# Mutations in an antibody Fv modelled against a BrnT family toxin

The target was a BrnT family toxin, the ribonuclease component of a bacterial toxin–antitoxin system. Its site combined aromatic and acidic strand residues, adjoining loops and an arginine-bearing helix.

Target: MAITYDPPKRGRTLAERGLDFEDAAVVFAGPVFTFEDIRQDYGECRVVTVGFLAGRMTIIIWTPRGQDRHVFSMRKANVREQKRYAPLIR

Starting Fv: VH: EVTLKESGPALVKPTQTLTLTCTFSGFSVSTSFVTFGWIRQPPGKALEWLANIFIEDHKVYNPSLKNRLTISKDTSKNQVVLTMTNMDPVDTATYYCARIKSLAQLVWGQGTMVTVSS VL: DIQMTQSPSSLSASVGDRVTITCLASEDIDNSLAWYQQKPGKAPKLLIYAASSLQSGVPSRFSGSGSGTDYTLTISSLQPEDFATYYCQQYWSFPYTFGGGTKVEIK

In silico complex, binder last:
């Protein structure tokens, strides 16, 4: 399983949020909670993974493409999201 | 288009174990990437959530029923299975399976009525 | 557990009427609320998710509003096919819980 992404979007996310899409693999390898999003873009399903990067709860939005995970978005969880998801992460 | 169909016995005796199967179709992706749940509705009463099974086989159960419920996927048969032990007449209900997205019940099966009596 | 109090339990209305159904949560559910329609002998059907987002294929006369603990489903102009029972559900925290239902009857 490999991580893929749009390289310009990786650059913008790193610059604006301090989060690198390459680090999604670290989040996926740890304790997580994962579910499908009801919203669709261009007919692709969206999958939400909540986990941790350097001790911070991190939310990743991705879609399966073959054996790979294509990452669309990566962000820090806010306080309400942390309370909601903490008991579900394992 | 996703469709779901529940199957199982219409009548169960008290103390027996209920096994319900949800057969689904219309998916273009692996069953392992979809989330399902079970909900029941006693006649004339409120809906009650029972269990969800998430991506990577992550399972969550209603705490009031946790010791009685088991949920699983059978990907070779496109099925989700619910097992409920020690059935009692108060468990008489219509049982629904549902496909879950954004933690809401997006698509429901038609339901199967299960009566628990001697 | 988060309790969902739905009102009214039933109502009668005429075709063309504006219908409002209320759902109160025992604690803040941060818009993690769904509305379902269930016709007699049929499974529930999702109408609204995330408190106000209309599910694909649902007529625009259905709308959801509210925040925090107070949520509302509105049918702007009741149609004959809207004769059904409506349920709210919170999906903020386990166990997920439903309102008691509102039966809408045509006068």
């Amino acid at each position: 399983m490999a991580i893929t992404y749009d390289p310009p979007k990786r650059g913008r996310t790193l610059a604006e949020r301090g989060l690198d899409f390459e680090d999604a693999a670290v989040v996926f390898a740890g304790p997580v909670f994962t579910f499908e999003d009801i919203r669709q873009d261009y007919g692709e399903c969206r999958v939400v993974t909540v986990g941790f990067l350097a001790g911070r709860m991190t939310i990743i939005i991705w879609t399966p493409r073959g054996q790979d995970r294509h990452v669309f978005s990566m962000r820090k969880a806010n306080v309400r999201e942390q309370k909601r998801y903490a008991p579900l992460i394992r | 288009e996703v469709t779901l169909k529940e199957s199982g016995p219409a009548l169960v005796k008290p103390t027996q174990t209920l096994t319900l199967t949800c057969t689904f179709s219309g998916f273009s992706v692996s069953t392992s990437f979809v989330t399902f749940g079970w909900i029941r509705q006693p006649p004339g009463k409120a809906l009650e959530w029972l269990a969800n099974i998430f991506i990577e086989d992550h399972k969550v159960y209603n705490p009031s029923l946790k010791n009685r419920l088991t949920i699983s996927k059978d990907t070779s048969k496109n099925q989700v299975v619910l097992t409920m032990t020690n059935m009692d007449p108060v468990d008489t209900a219509t049982y629904y399976c549902a496909r879950i997205k954004s933690l809401a019940q997006l698509v429901w099966g038609q339901g199967t009525m299960v009566t628990v009596s001697s | 557990d988060i309790q969902m109090t739905q009102s009214p339990s039933s109502l009668s209305a005429s075709v063309g009427d504006r219908v409002t159904i209320t759902c109160l949560a025992s604690e803040d559910i941060d818009n993690s609320l769904a509305w379902y329609q269930q016709k007699p002998g049929k499974a529930p059907k999702l109408l609204i998710y995330a408190a106000s987002s209309l599910q694909s294929g649902v007529p625009s006369r259905f709308s959801g509003s509210g925040s925090g603990t107070d949520y509302t489903l509105t049918i702007s102009s009741l149609q004959p096919e809207d004769f059904a029972t409506y349920y709210c559900q919170q999906y903020w925290s386990f166990p997920y819980t439903f309102g008691g239902g509102t039966k809408v009857e045509i006068k």

Every gain, loss or lack of effect described here, like every structure, was computed rather than measured. Numbering is sequential along each chain. Each mutant was made from and compared with the working design, the best so far, which changed only where stated.

## Arginine in place of light-chain Tyr91

The tyrosine's backbone hydrogen-bonded to target Arg84. The mutant was predicted to bind far worse. It could not be placed reliably, perhaps because the two arginines repelled each other.

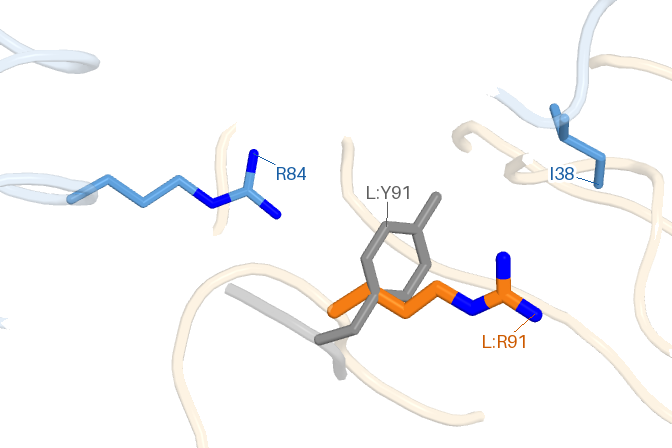
Arginine (orange) in place of light-chain Tyr91 (gray), overlaid on the earlier pose, with target Ile38 and Arg84 (blue). Only one of the repeated predictions is pictured each time, with dashes for its possible hydrogen bonds; some don't hold up in repeat predictions, and the text doesn't count them.

## Arginine and aspartate in place of heavy-chain Lys101 and Leu103; alanine in place of light-chain Asp30

Lys101 lay against target Glu36, Asp37 and Ile38, Leu103 touched target Phe33 and Phe35, and Asp30 paired with target Arg80. The combination underperformed in silico. Arg101 retained only Ile38, Asp103 exchanged aromatic packing for a salt bridge to target Arg84, and Ala30 lost the charge pairing. These losses probably outweighed the new bridge.

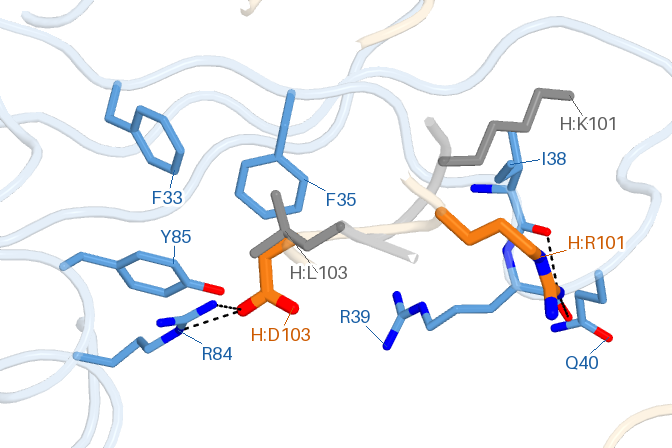
Arginine and aspartate in place of heavy-chain Lys101 and Leu103, with target Phe35, Ile38 and Arg84.

## Lysine in place of heavy-chain Thr35

The threonine grazed target Glu36. The calculation strongly disfavored lysine. No dependable pose emerged; despite its complementary charge, lysine may have been too long.

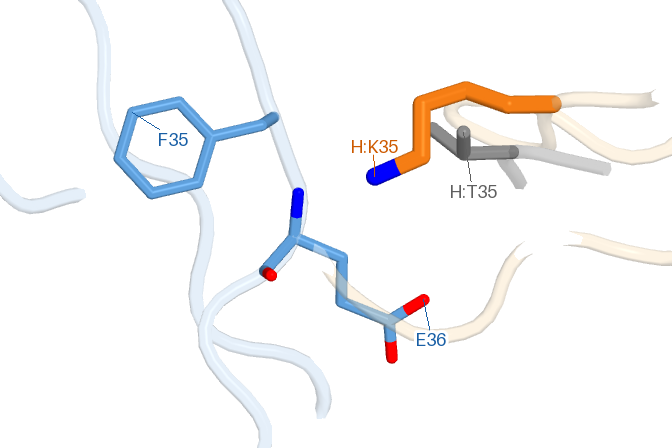
Lysine in place of heavy-chain Thr35, with target Phe35 and Glu36.

## Glycine in place of heavy-chain Arg99

The arginine formed a salt bridge with target Glu36. Its removal was computed to be highly unfavorable. The pose became uncertain, suggesting that this bridge anchored the interface.

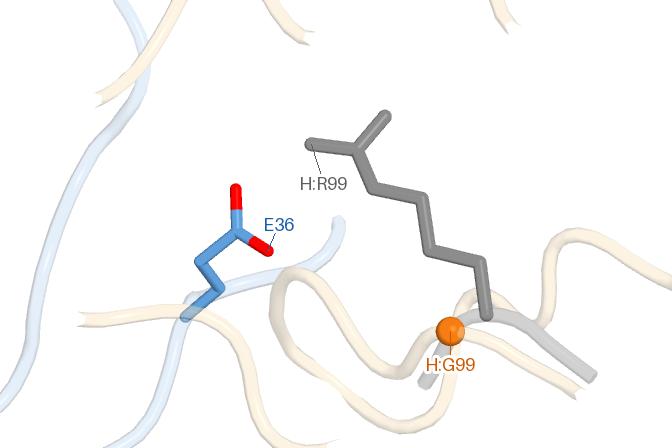
Glycine in place of heavy-chain Arg99, overlaid on the earlier pose, with target Glu36.

## Asparagine in place of heavy-chain Lys101

The lysine ran along target Glu36, Asp37 and Ile38. This mutant was predicted to bind worse. Its placement was unreliable, but a short, polar side chain plausibly offered less packing surface.

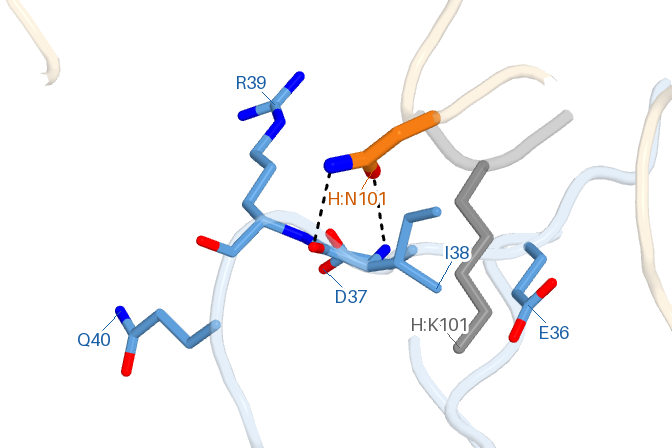
Asparagine in place of heavy-chain Lys101, with target Glu36 through Gln40.

## Glutamine in place of light-chain Tyr49

This framework tyrosine rested against target Ile38. Glutamine underperformed in silico. It scarcely reached Ile38, which the aromatic ring probably covered better.

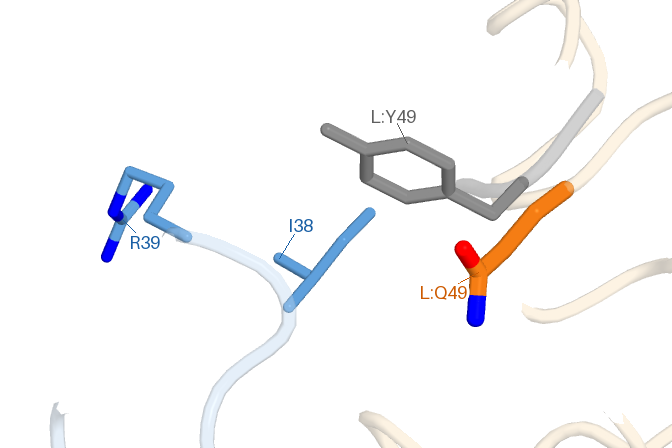
Glutamine in place of light-chain Tyr49, with target Ile38 and Arg39.

## Leucine, aspartate and leucine in place of heavy-chain Val34, Thr35 and Lys101

Val34 and Thr35 brushed target Glu36, while Lys101 contacted target Glu36 through Ile38. The mutant greatly outperformed the working design in silico and replaced it.

Leu34 remained marginal. Asp35 met target Phe35 and hydrogen-bonded to the Glu36 backbone, despite the nearby like charge. Leu101 lay against Glu36 and Ile38, and heavy-chain Ile55 also reached Glu36. The new bond and nonpolar packing may both have helped, but no mutation was tested alone.

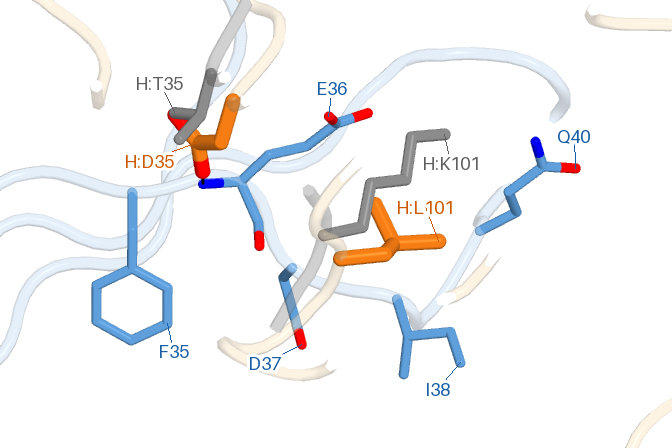
Aspartate and leucine in place of heavy-chain Thr35 and Lys101, with target Phe35, Glu36 and Ile38.

## Methionine in place of heavy-chain Val60

The valine made slight contact with target Leu88. Predicted binding was much worse with methionine. That contact stayed slight, and despite packing gains elsewhere, light-chain Phe94 lost Leu88 and light-chain Trp92 lost its backbone bond to target Arg84. The longer side chain may have shifted the Fv against the helix.

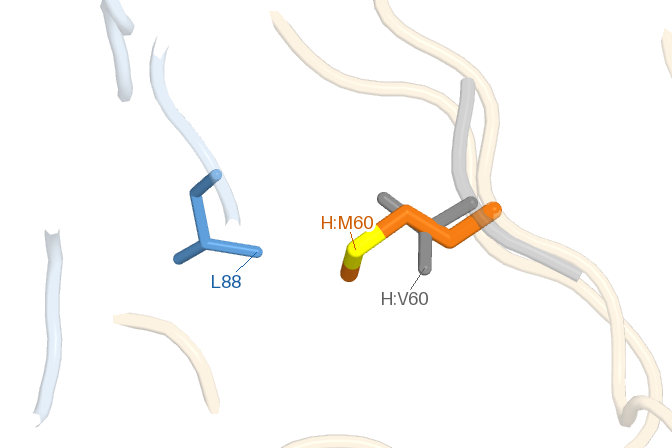
Methionine in place of heavy-chain Val60, with target Leu88.

## Arginine and isoleucine in place of heavy-chain Glu56 and Leu101; asparagine in place of light-chain Tyr91

Glu56 paired with target Arg69, Leu101 touched target Glu36 and Ile38, and the Tyr91 backbone bonded to target Arg84. The calculation disfavored this set. Asn91 kept its bond, but Arg56 faced the like charge of Arg69 and Ile101 lost Glu36. Heavy-chain Ser102 and light-chain Tyr49 also stopped covering Ile38. Repulsion or poorer packing could have been responsible.

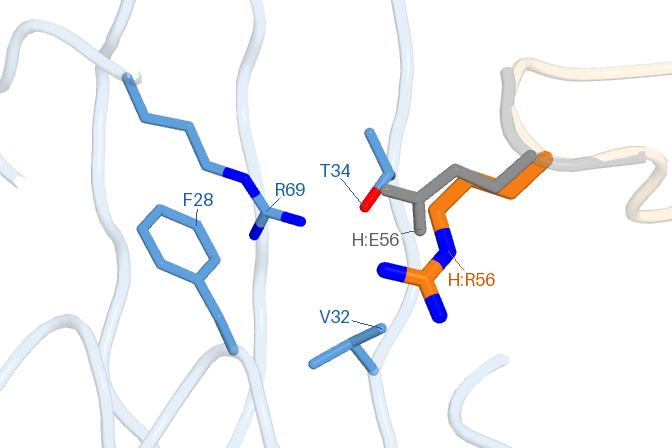
Arginine in place of heavy-chain Glu56, with target Thr34 and Arg69.

## Glycine in place of heavy-chain Glu56

The glutamate formed a salt bridge with target Arg69. Glycine was favored by the calculation and entered the working design. It made no stable target contact, so contacts did not explain the gain; greater loop freedom was one possibility.

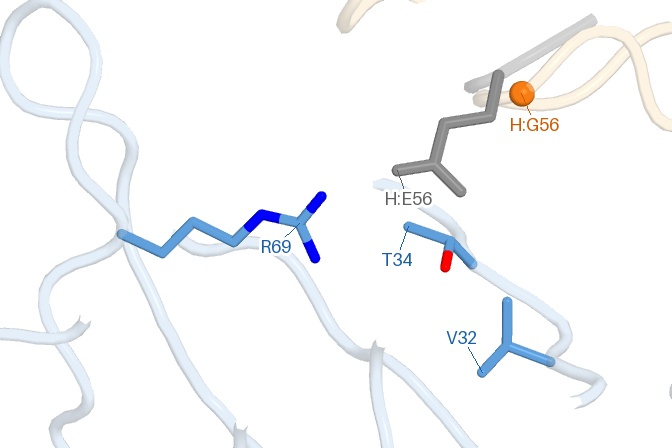
Glycine in place of heavy-chain Glu56, with target Val32, Thr34 and Arg69.

## Methionine and tyrosine in place of heavy-chain His58 and Ser102; leucine in place of light-chain Tyr49

His58 hydrogen-bonded to target Leu88 and Arg90, and Ser102 to target Glu36, Asp37 and Ile38, while Tyr49 covered Ile38. The mutant underperformed badly in silico. Met58 and Tyr102 still packed against the target, but of those bonds only the backbone pairing with Glu36 survived, and Leu49 hardly reached Ile38. Packing apparently could not replace the polar contacts.

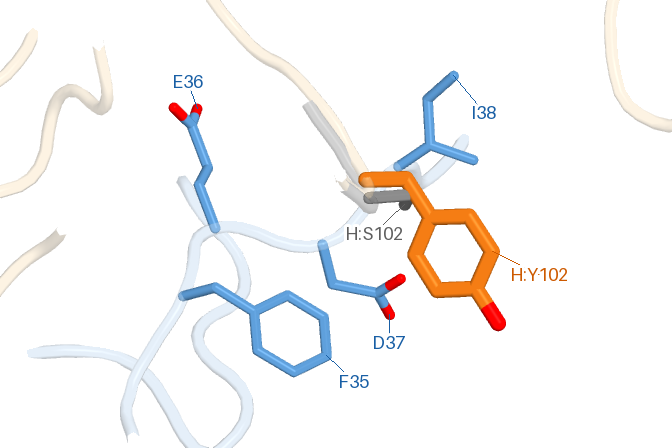
Tyrosine in place of heavy-chain Ser102, with target Phe35 through Ile38.

## Tyrosine in place of heavy-chain Phe33

The phenylalanine sat against target Trp62 and Pro64. The mutation was computed to be roughly neutral and was not kept. Tyrosine preserved both contacts, suggesting that its hydroxyl added little.

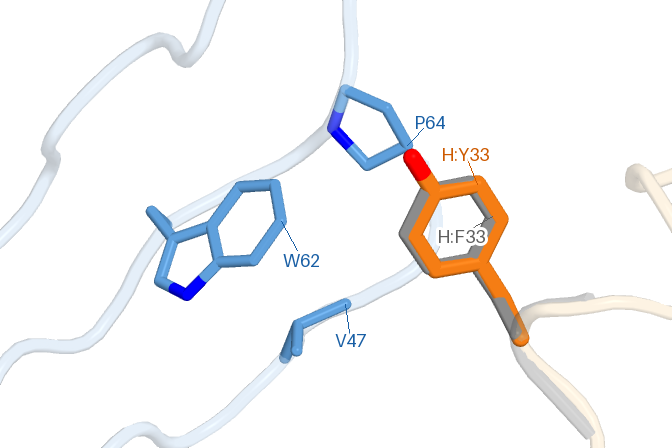
Tyrosine in place of heavy-chain Phe33, with target Trp62 and Pro64.

## Methionine, glutamate and valine in place of heavy-chain Phe54, Ser102 and Leu106

Phe54 contacted target Phe33 and Phe35, Ser102 bonded to target Glu36 through Ile38, and Leu106 touched Ile38. Together the mutations were strongly disfavored by the calculation. Met54 kept both partners, whereas Val106 only skimmed Ile38. Glu102 lost the bonds to Asp37 and Ile38 and brought negative charge near Asp37, a likely contributor.

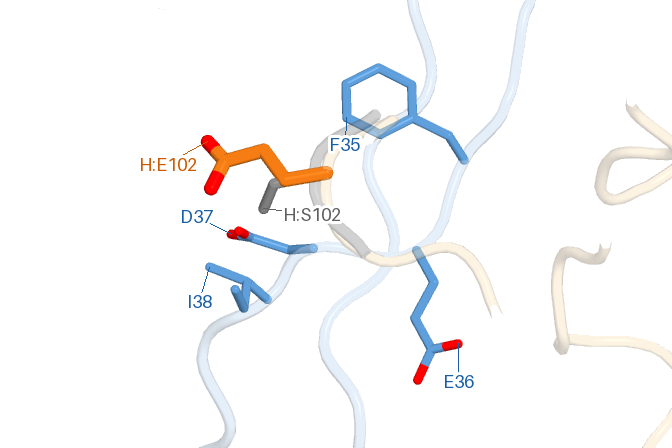
Glutamate in place of heavy-chain Ser102, with target Glu36, Asp37 and Ile38.

## Lysine in place of heavy-chain Asp35

The aspartate touched target Phe35 and bonded to the target Glu36 backbone. The mutant was predicted to bind far worse. Lysine again left the pose unresolved, consistent with limited room here.

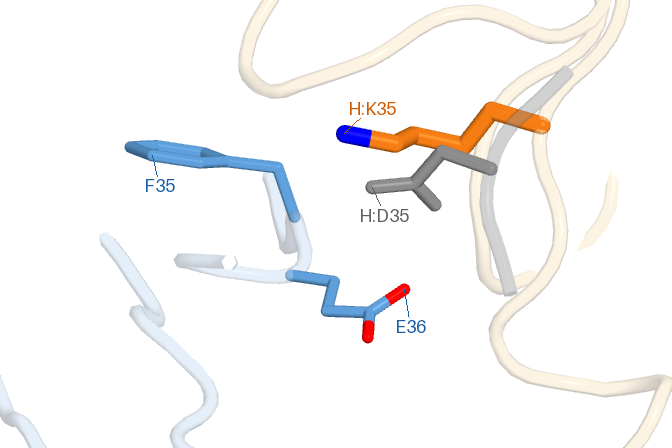
Lysine in place of heavy-chain Asp35, with target Phe35 and Glu36.

## Leucine in place of heavy-chain Val29

The valine contacted target Cys45. Leucine was computed to be unfavorable. It held no lasting target contact, perhaps because its different branching fitted poorly.

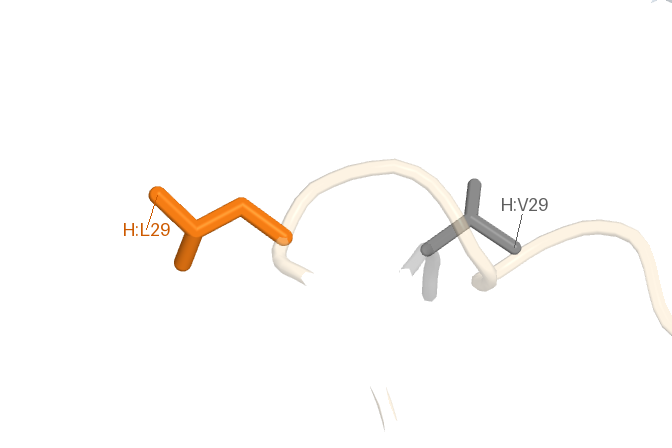
Leucine in place of heavy-chain Val29, with the earlier binder overlaid on the new pose.

## Isoleucine in place of heavy-chain Phe54 and Leu101; leucine in place of light-chain Phe94

Phe54 met target Phe33 and Phe35, Leu101 met target Glu36 and Ile38, and Phe94 met target Leu88. In silico, this mutant underperformed by a wide margin. No trustworthy pose was available to explain why, although hydrophobicity without the original shapes seemed insufficient.

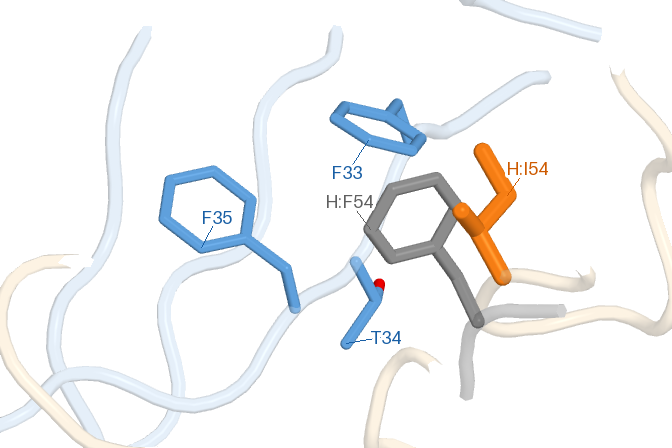
Isoleucine in place of heavy-chain Phe54, overlaid on the earlier pose, with target Phe33 and Phe35.

## Histidine in place of heavy-chain Val29

The valine leaned on target Cys45. The mutant was predicted to bind better and became the working design. Histidine kept Cys45 and added a hydrogen bond to target Glu36, which probably outweighed the lost contacts between light-chain Asp28 and target Arg80.

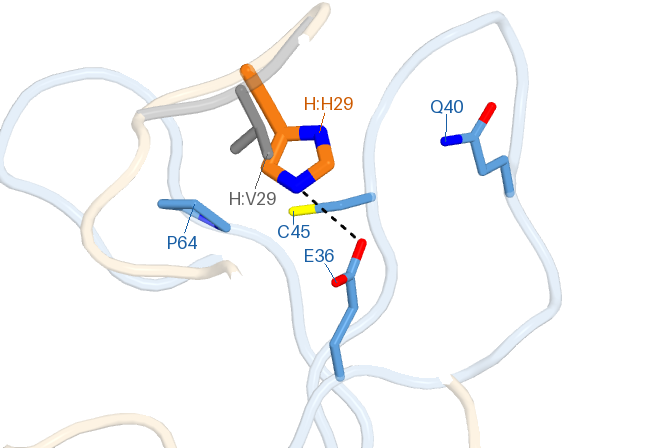
Histidine in place of heavy-chain Val29, with target Glu36 and Cys45.

## Tryptophan and isoleucine in place of heavy-chain Asp35 and Ser102; tryptophan in place of light-chain Asp30

Asp35 bonded to target Glu36, Ser102 to target Glu36 through Ile38, and Asp30 paired with target Arg80. The calculation heavily disfavored the combination. The complex could not be modelled with confidence; crowding and lost polar bonds were plausible causes.

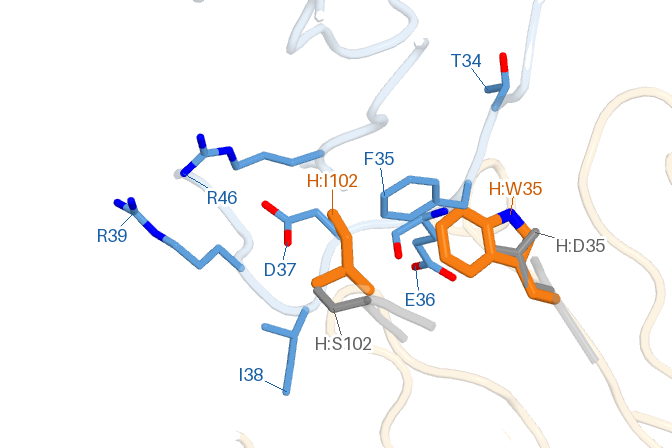
Tryptophan and isoleucine in place of heavy-chain Asp35 and Ser102, overlaid on the earlier pose, with target Phe35 through Ile38.

## The final design

The best design carried heavy-chain His29, Leu34, Asp35, Gly56 and Leu101, with the light chain unchanged. It was predicted to bind far better than the starting Fv, through a confidently modelled interface.

Final Fv: VH: EVTLKESGPALVKPTQTLTLTCTFSGFSHSTSFLDFGWIRQPPGKALEWLANIFIGDHKVYNPSLKNRLTISKDTSKNQVVLTMTNMDPVDTATYYCARILSLAQLVWGQGTMVTVSS VL: DIQMTQSPSSLSASVGDRVTITCLASEDIDNSLAWYQQKPGKAPKLLIYAASSLQSGVPSRFSGSGSGTDYTLTISSLQPEDFATYYCQQYWSFPYTFGGGTKVEIK

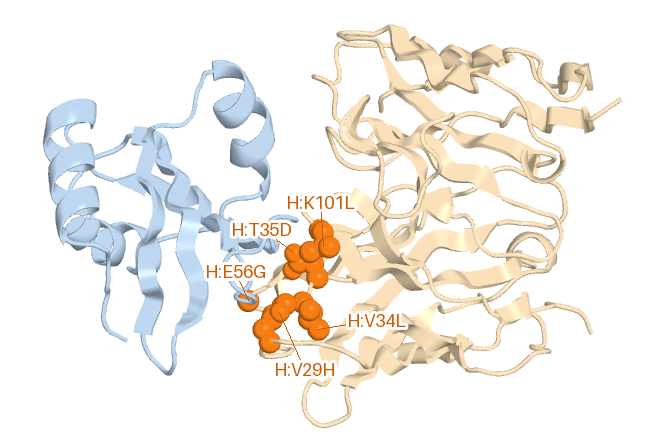
The final complex, with the target pale blue, the binder pale orange and mutated side chains as orange spheres.

## What the predictions favored

The predictions favored a polar network around target Glu36, built from heavy-chain residues: histidine at 29, aspartate at 35, arginine at 99 and a small, hydrogen-bonding serine at 102. Asp35 was introduced only alongside heavy-chain Leu34 and Leu101, so their shares remained unknown.

Around this network, they favored closely fitted nonpolar groups: heavy-chain Phe54 and Leu103 on the target's strand phenylalanines, phenylalanine or tyrosine at heavy-chain 33, and heavy-chain Leu101 and Leu106 with light-chain Tyr49 around target Ile38. Light-chain Asp30, Tyr91, Trp92 and Phe94 and heavy-chain His58 engaged the helix. At heavy-chain 56, glycine was preferred to a salt bridge.

The calculations argued against heavy-chain lysine at 35, leucine at 29, methionine at 60, glycine at 99 and asparagine at 101, and against light-chain glutamine at 49 and arginine at 91. Bulky or acidic residues at heavy-chain 102 were also disfavored, though tested only in combinations.